Side-chain swaps in a nanobody designed against a RelE/ParE family toxin

The target was a bacterial toxin of the RelE/ParE family, from a type II toxin-antitoxin system. The modelled binding site spanned a largely hydrophobic helix face, the neighbouring strands and an acidic loop.

Target sequence: MSAVDHYAATAGPRVAAGFVDALEAALRHIGQHPRSGSPRFGQELDLPGLRCWGLKRYPYLAFYIEREDHIDLWRVLHSKQDIPAWLQGLAD

Starting nanobody: EVQLVESGGGVVQPGGSLRLSCAASGFTVSNEILYWYRQAAGIERELIASILDDGVTIYADSVKGRFTISRDNSENTMYLQMNSLRAEDTGLYYCVKLRLYIPYNSSNLHVWGQGTLVTVSS

Predicted complex (target, then binder):
Amino acid sequence: MSAVDHYAATAGPRVAAGFVDALEAALRHIGQHPRSGSPRFGQELDLPGLRCWGLKRYPYLAFYIEREDHIDLWRVLHSKQDIPAWLQGLAD
Amino acid sequence: EVQLVESGGGVVQPGGSLRLSCAASGFTVSNEILYWYRQAAGIERELIASILDDGVTIYADSVKGRFTISRDNSENTMYLQMNSLRAEDTGLYYCVKLRLYIPYNSSNLHVWGQGTLVTVSS
């Protein structure tokens, strides 16, 4: 019990305040610099305009699309997930 | 017109249990990033639980092991199951949604519910 909980609390997404702070910082960065995110997955999967930005100190990527006056946040995914499957499943 | 309406708060004895509900309208809870915050009198709001769009849950140390966040897509509702309640859990509990539509340079990333009061007292 305690060893697994300790490891999860120090190493993974179960560290609540730190993760949410990193996510919100990433979203504020994206709002200020929407073209700074990597277009790699969008280009690879033929999803025009899709970019991603990594969360500081967490293995998560925020996937978004730049629009004329706002950002559309699509998904926030762990970098080790099958990202193409998750992104294409959302599009159905 | 995204709205979040909390319910299920009340008075409970220490060691008791309570389940909070957050009914969503204007969006579906599936694949959303949702939070529970609480606020005791005279204290800043505390993030206590999060559920990410991939279903991963994250808890503050103060509630870990006692509280469980979940969602029910068929009811379009998020829940907070609170067990082993303590006096320090007393406060106003808010459900919160991360906006998917984010205006440029916006500081307002969230939609907040009105809160439901939980009182833990003997």
């Amino acid at each position: 019990m305690s060893a697994v909980d300790h490891y999860a609390a120090t190493a993974g997404p179960r560290v609540a305040a730190g993760f949410v702070d990193a996510l919100e910082a990433a979203l504020r960065h994206i709002g200020q610099h929407p073209r700074s995110g990597s277009p790699r997955f969008g280009q690879e999967l033929d999803l025009p305009g899709l970019r991603c930005w990594g969360l500081k100190r967490y293995p998560y990527l925020a996937f978004y699309i730049e629009r004329e006056d706002h950002i559309d946040l699509w998904r926030v995914l762990h970098s080790k997930q099958d990202i193409p499957a998750w992104l294409q499943g959302l599009a159905d | 017109e995204v709205q979040l309406v909390e319910s299920g708060g009340g008075v409970v004895q220490p060691g008791g249990s309570l389940r909070l509900s957050c009914a969503a309208s204007g969006f579906t809870v599936s694949n959303e990033i949702l939070y529970w915050y609480r606020q005791a009198a005279g204290i800043e709001r505390e993030l206590i639980a999060s559920i990410l769009d991939d279903g991963v849950t994250i808890y503050a140390d103060s509630v870990k092991g006692r509280f469980t966040i979940s969602r029910d897509n068929s009811e379009n509702t998020m829940y907070l199951q609170m067990n082993s309640l303590r006096a320090e859990d007393t406060g106003l509990y808010y459900c919160v949604k991360l906006r998917l539509y984010i205006p440029y340079n916006s500081s307002n990333l969230h939609v907040w519910g009105q809160g439901t009061l939980v009182t833990v007292s003997s």

All structures and binding effects here were computed, and none should be taken as an experimental result. Residues are numbered sequentially along each chain, not by an antibody scheme. Every swap was in the nanobody, and each variant was compared with the parent sequence, meaning the best design up to that point.

I58Y+P103Y was predicted to diminish binding greatly. In CDR2, I58 had nestled against target V15, A16 and F19, while P103 in CDR3 only grazed target D69 and H70. The variant could not be placed reliably on the toxin. Tyrosine may have been too bulky for the helix patch, but either swap could have been responsible.

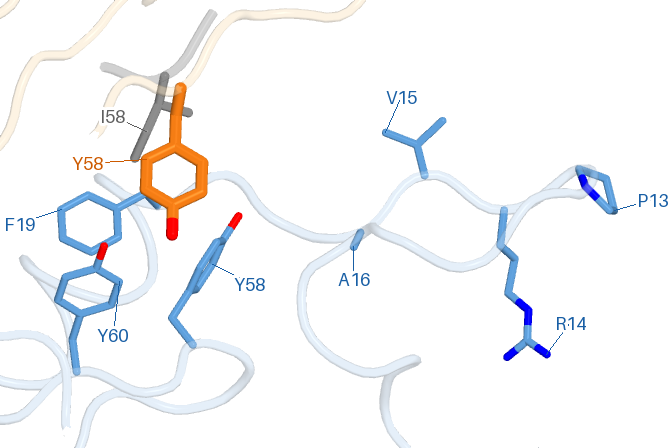
I58Y near target V15, A16 and F19, with the old side chain in gray, the new one in orange and target residues in blue. Here and below, any dashes link polar atoms that lie close in one sampled model; a bond that most other predictions lack is treated as absent in the text.

I33L+H110Y gave a predicted gain and became the parent sequence. Position 33 in CDR1 still touched target V76, and position 110 in CDR3 still hydrogen-bonded to target E24. Elsewhere, binder D54 switched its hydrogen bond from target Q81 to Y60. The new side chains may have fitted the same partners better, though neither could be credited alone.

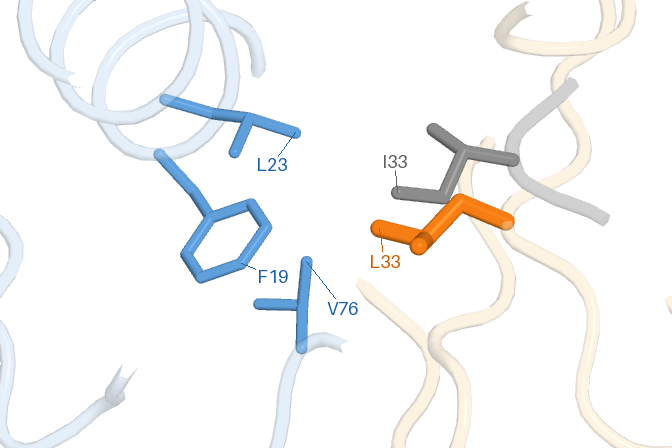
I33L beside target F19, L23 and V76.

L100T was predicted to boost binding and was carried forward. This CDR3 position kept its backbone hydrogen bond to the backbone of target L73, although the leucine's packing against that residue disappeared in this model. Threonine favors extended conformations, which may have suited pairing with a target strand.

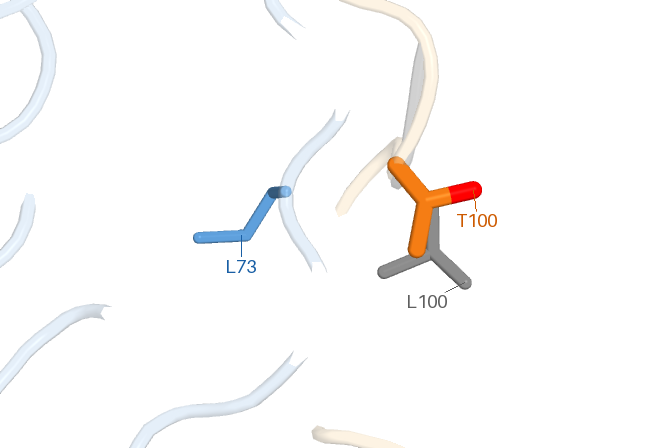
L100T next to target L73.

Y101H+Y110D produced a large predicted loss. In CDR3, H101 stayed against target H70 and added a hydrogen bond to it. D110, however, replaced a hydrogen bond to target E24 with a negative charge close to that glutamate, and binder L98 and I102 lost contact with target L73. Repulsion was a plausible cause, though the swaps were not separated.

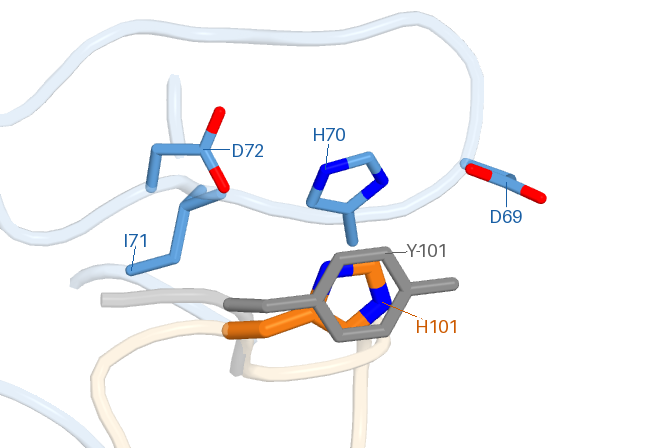
Y101H alongside target D69, H70, I71 and D72.

S107D was predicted to be harmless but no improvement, so it was not kept. Neither side chain made lasting contact with the toxin, suggesting that this part of CDR3 was far enough away to tolerate a charge.

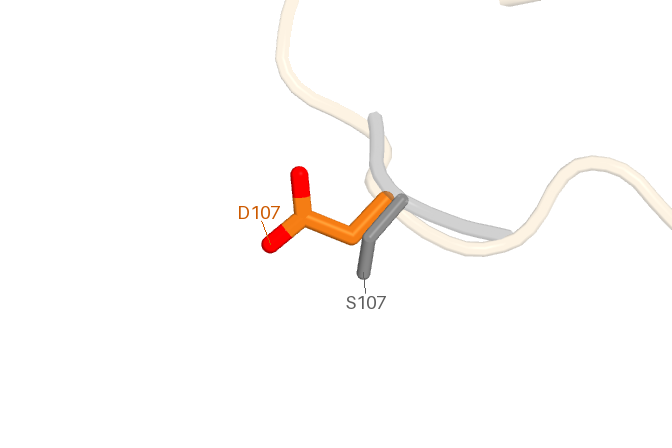
S107D, with no target residue close enough to draw.

Y59P left predicted binding about the same, and the parent sequence stood. The CDR2 tyrosine had only brushed target A16, and proline made no persistent contact. The salt bridge between binder D53 and target R75 also vanished, at no evident cost.

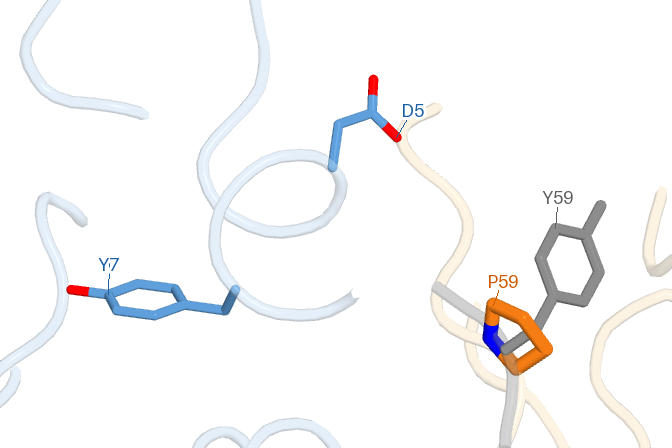
Y59P with target D5 and Y7.

T57Y was predicted to be harmful. The CDR2 threonine had no regular partner, whereas tyrosine reached target A3 and the nanobody shifted. Binder N31 picked up target W86, but binder D53 lost its packing and salt bridge with target R75 and its hydrogen bond to the target V76 backbone. The new contacts apparently displaced better ones.

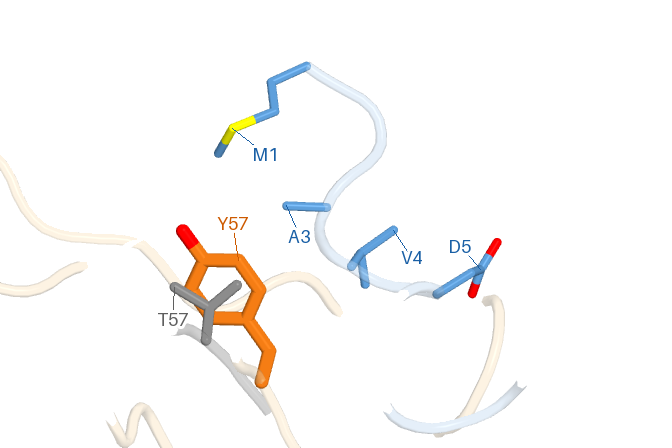
T57Y near target M1, A3, V4 and D5.

Y104R was predicted to be neutral and was not retained. The CDR3 tyrosine had lain against target G31, D69, H70 and I71, hydrogen-bonding to the backbone at R67 and H70. Arginine kept the target I71 contact and R67 bond and formed a salt bridge with target E66, which may have offset the lost packing.

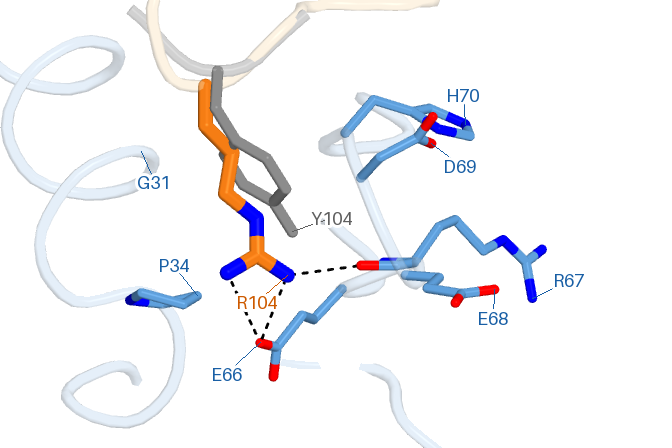
Y104R among target G31, E66, R67, D69 and H70.

L109K brought a predicted loss. Leucine at this CDR3 position had rested on target E24. Lysine lay against target L27 instead and formed no salt bridge with the glutamate, while binder D54 regained a hydrogen bond to target Q81. An unpaired charge beside a hydrophobic side chain may have been the cost.

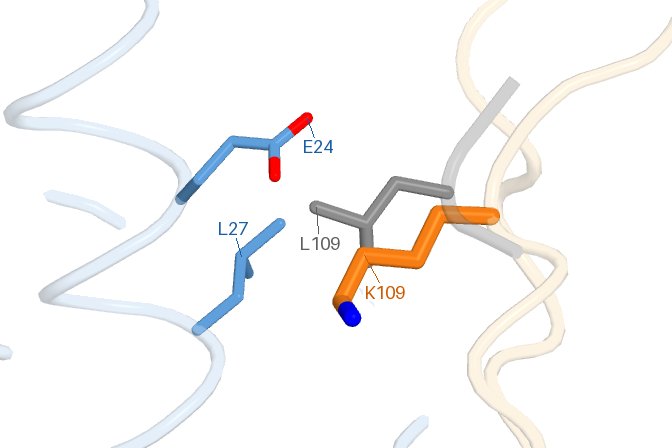
L109K beside target E24 and L27.

E32Q was predicted to be helpful and joined the parent sequence. Neither residue at this CDR1 position touched the toxin consistently, so the contacts did not explain the result. Removing a negative charge could have acted at a distance or through the loop's shape.

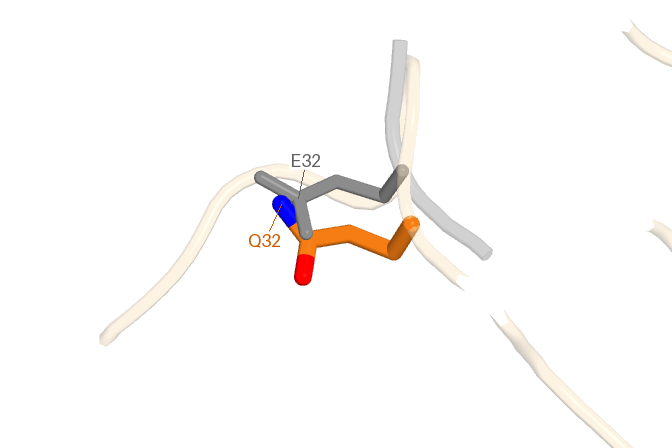
E32Q, with no target residue within drawing range.

Y104L made no appreciable difference to predicted binding, so tyrosine stayed. Leucine gave up target G31 and the tyrosine's hydrogen bonds, but still covered target D69, H70 and I71, and its backbone bonded to that of D69. This loop seemed to accept aromatic, basic and aliphatic partners alike.

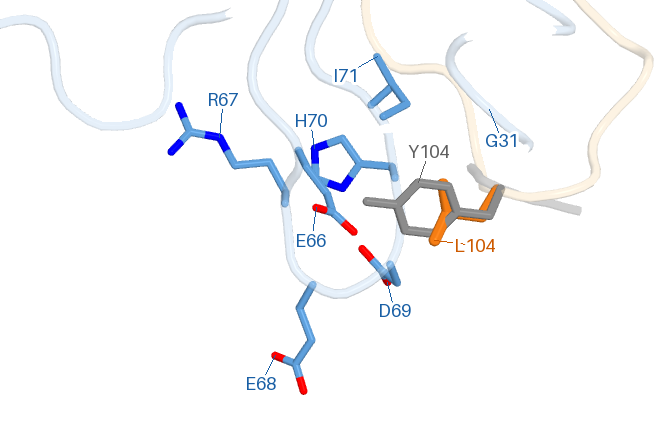
Y104L among target G31, D69, H70 and I71.

I102V+P103L was predicted to diminish binding. In CDR3, valine preserved the backbone pairing with target I71 but, being a carbon smaller, no longer reached target L27 and L73. Position 103 remained at the fringe of target D69 and H70. Lost hydrophobic contact, lost proline rigidity or both could have been to blame.

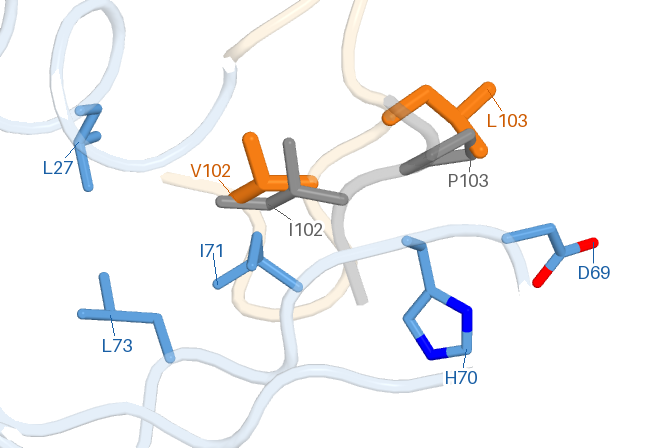
I102V+P103L with target L27, D69, H70, I71 and L73.

Y35V led to a large predicted loss. The CDR1 tyrosine had leaned on target V20, which valine failed to reach. Binder L33 also lost target V76 and binder D53 lost its salt bridge, although binder L109 gained contact with target L27. The ring probably both covered the helix and supported neighbouring contacts.

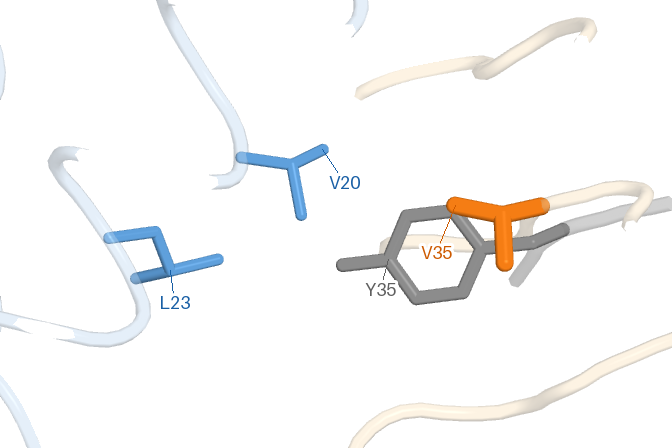
Y35V facing target V20 and L23.

L98I was predicted to be harmful. The CDR3 leucine had bridged target L23 and L27 on the helix and L73 on the strand, but isoleucine reached only the helix pair. New contacts from binder L33 to target F19 and binder L47 to target A17 did not compensate. With size unchanged, the position of the branch seemed to matter.

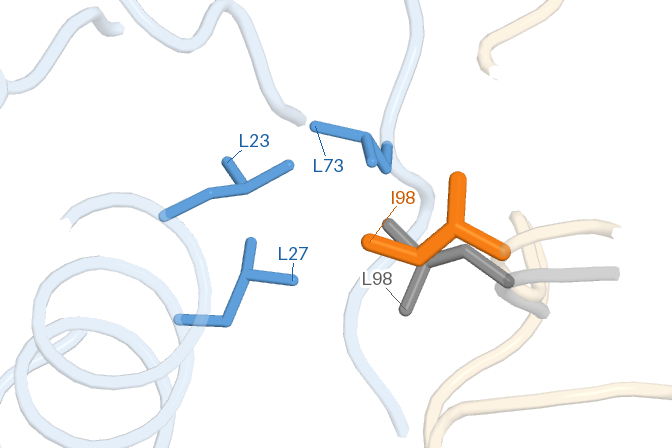
L98I beside target L23, L27 and L73.

D53T+Y101R was predicted to diminish binding sharply. In CDR2, threonine kept the hydrogen bond to the target V76 backbone but lost the packing and salt bridge with target R75, which also parted from binder N31. R101 stayed on target H70, adding a hydrogen bond there and a salt bridge to target D69. Neither swap was isolated, and since Y59P had shed the R75 salt bridge harmlessly, that bond alone was an unlikely explanation.

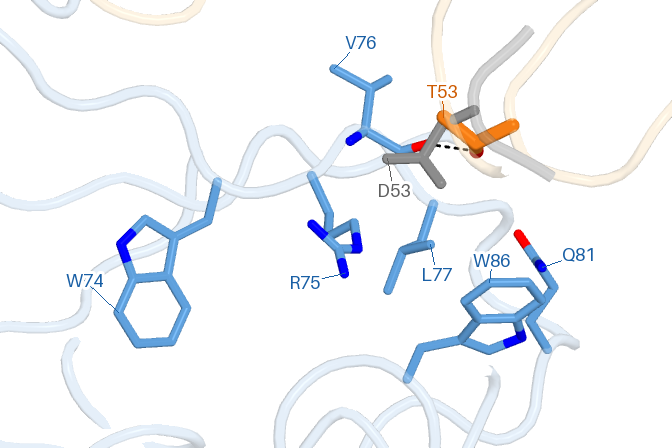
D53T near target R75, V76, Q81 and W86.

Y101G gave a predicted loss. The tyrosine ring had rested against target H70, while glycine only skimmed H70 and I71. Removing the side chain took away packing surface and may also have loosened CDR3 where it paired with the target strand.

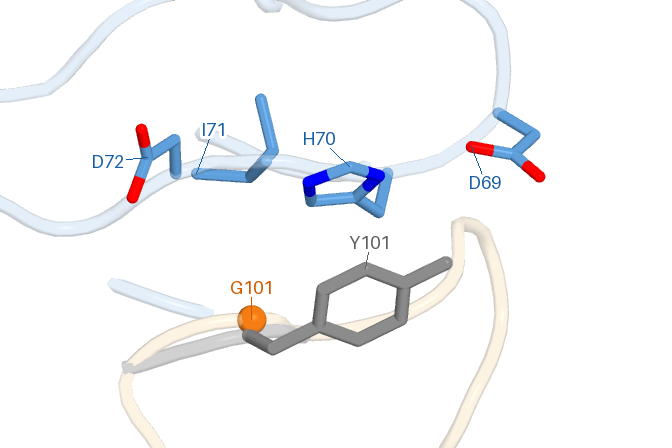
Y101G alongside target D69, H70, I71 and D72.

P103N was predicted to diminish binding. Asparagine, like proline, made only glancing contact with target D69 and H70. Yet binder L98 lost target L73, and binder Y104 lost its hydrogen bond to the target H70 backbone. Proline probably helped by holding CDR3 in shape, so its removal may also have counted against the paired variants containing P103Y and P103L.

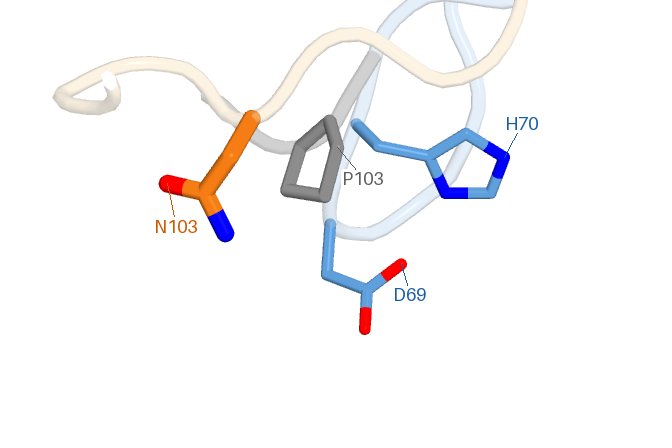
P103N next to target D69 and H70.

The best design overall carried E32Q+I33L+L100T+H110Y. It showed a large predicted gain over the start and a confidently modelled interface, in which binder T100 did pack against target L73.

Final nanobody: EVQLVESGGGVVQPGGSLRLSCAASGFTVSNQLLYWYRQAAGIERELIASILDDGVTIYADSVKGRFTISRDNSENTMYLQMNSLRAEDTGLYYCVKLRTYIPYNSSNLYVWGQGTLVTVSS

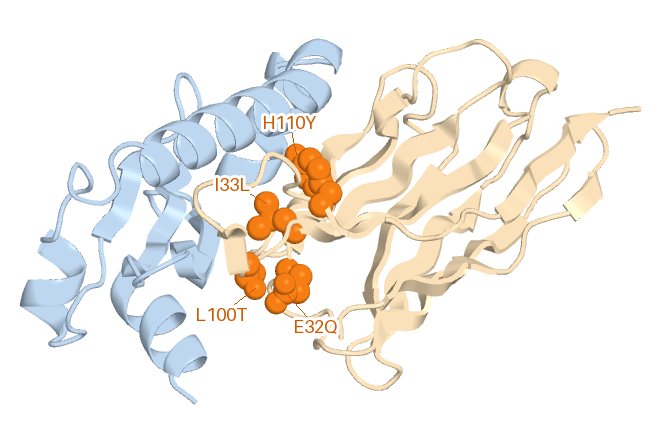
The final complex, with the target in pale blue, the binder in pale orange and side chains that differ from the start as orange spheres.

Against this toxin, the predictions favored a binder that covered the hydrophobic helix face and paired with the adjacent strand. That meant a large ring at binder position 35 over target V20, leucine at 98 between target L23, L27 and L73, and probably isoleucine at 58 and 102, though those two were changed only in pairs. Along the strand, the preferred binder had T100 and I102 making backbone hydrogen bonds, tyrosine at 101 against target H70 and proline at 103. It also kept D53 against target R75 and V76, had neutral glutamine at 32, and combined L33 on target V76 with Y110 bonded to target E24.

Binder positions 59, 104 and 107 tolerated the swaps tried. The predictions argued against shrinking the rings at 35 and 101, replacing the proline at 103, adding bulk at 57, putting lysine at 109 and, less certainly, placing a negative charge beside target E24.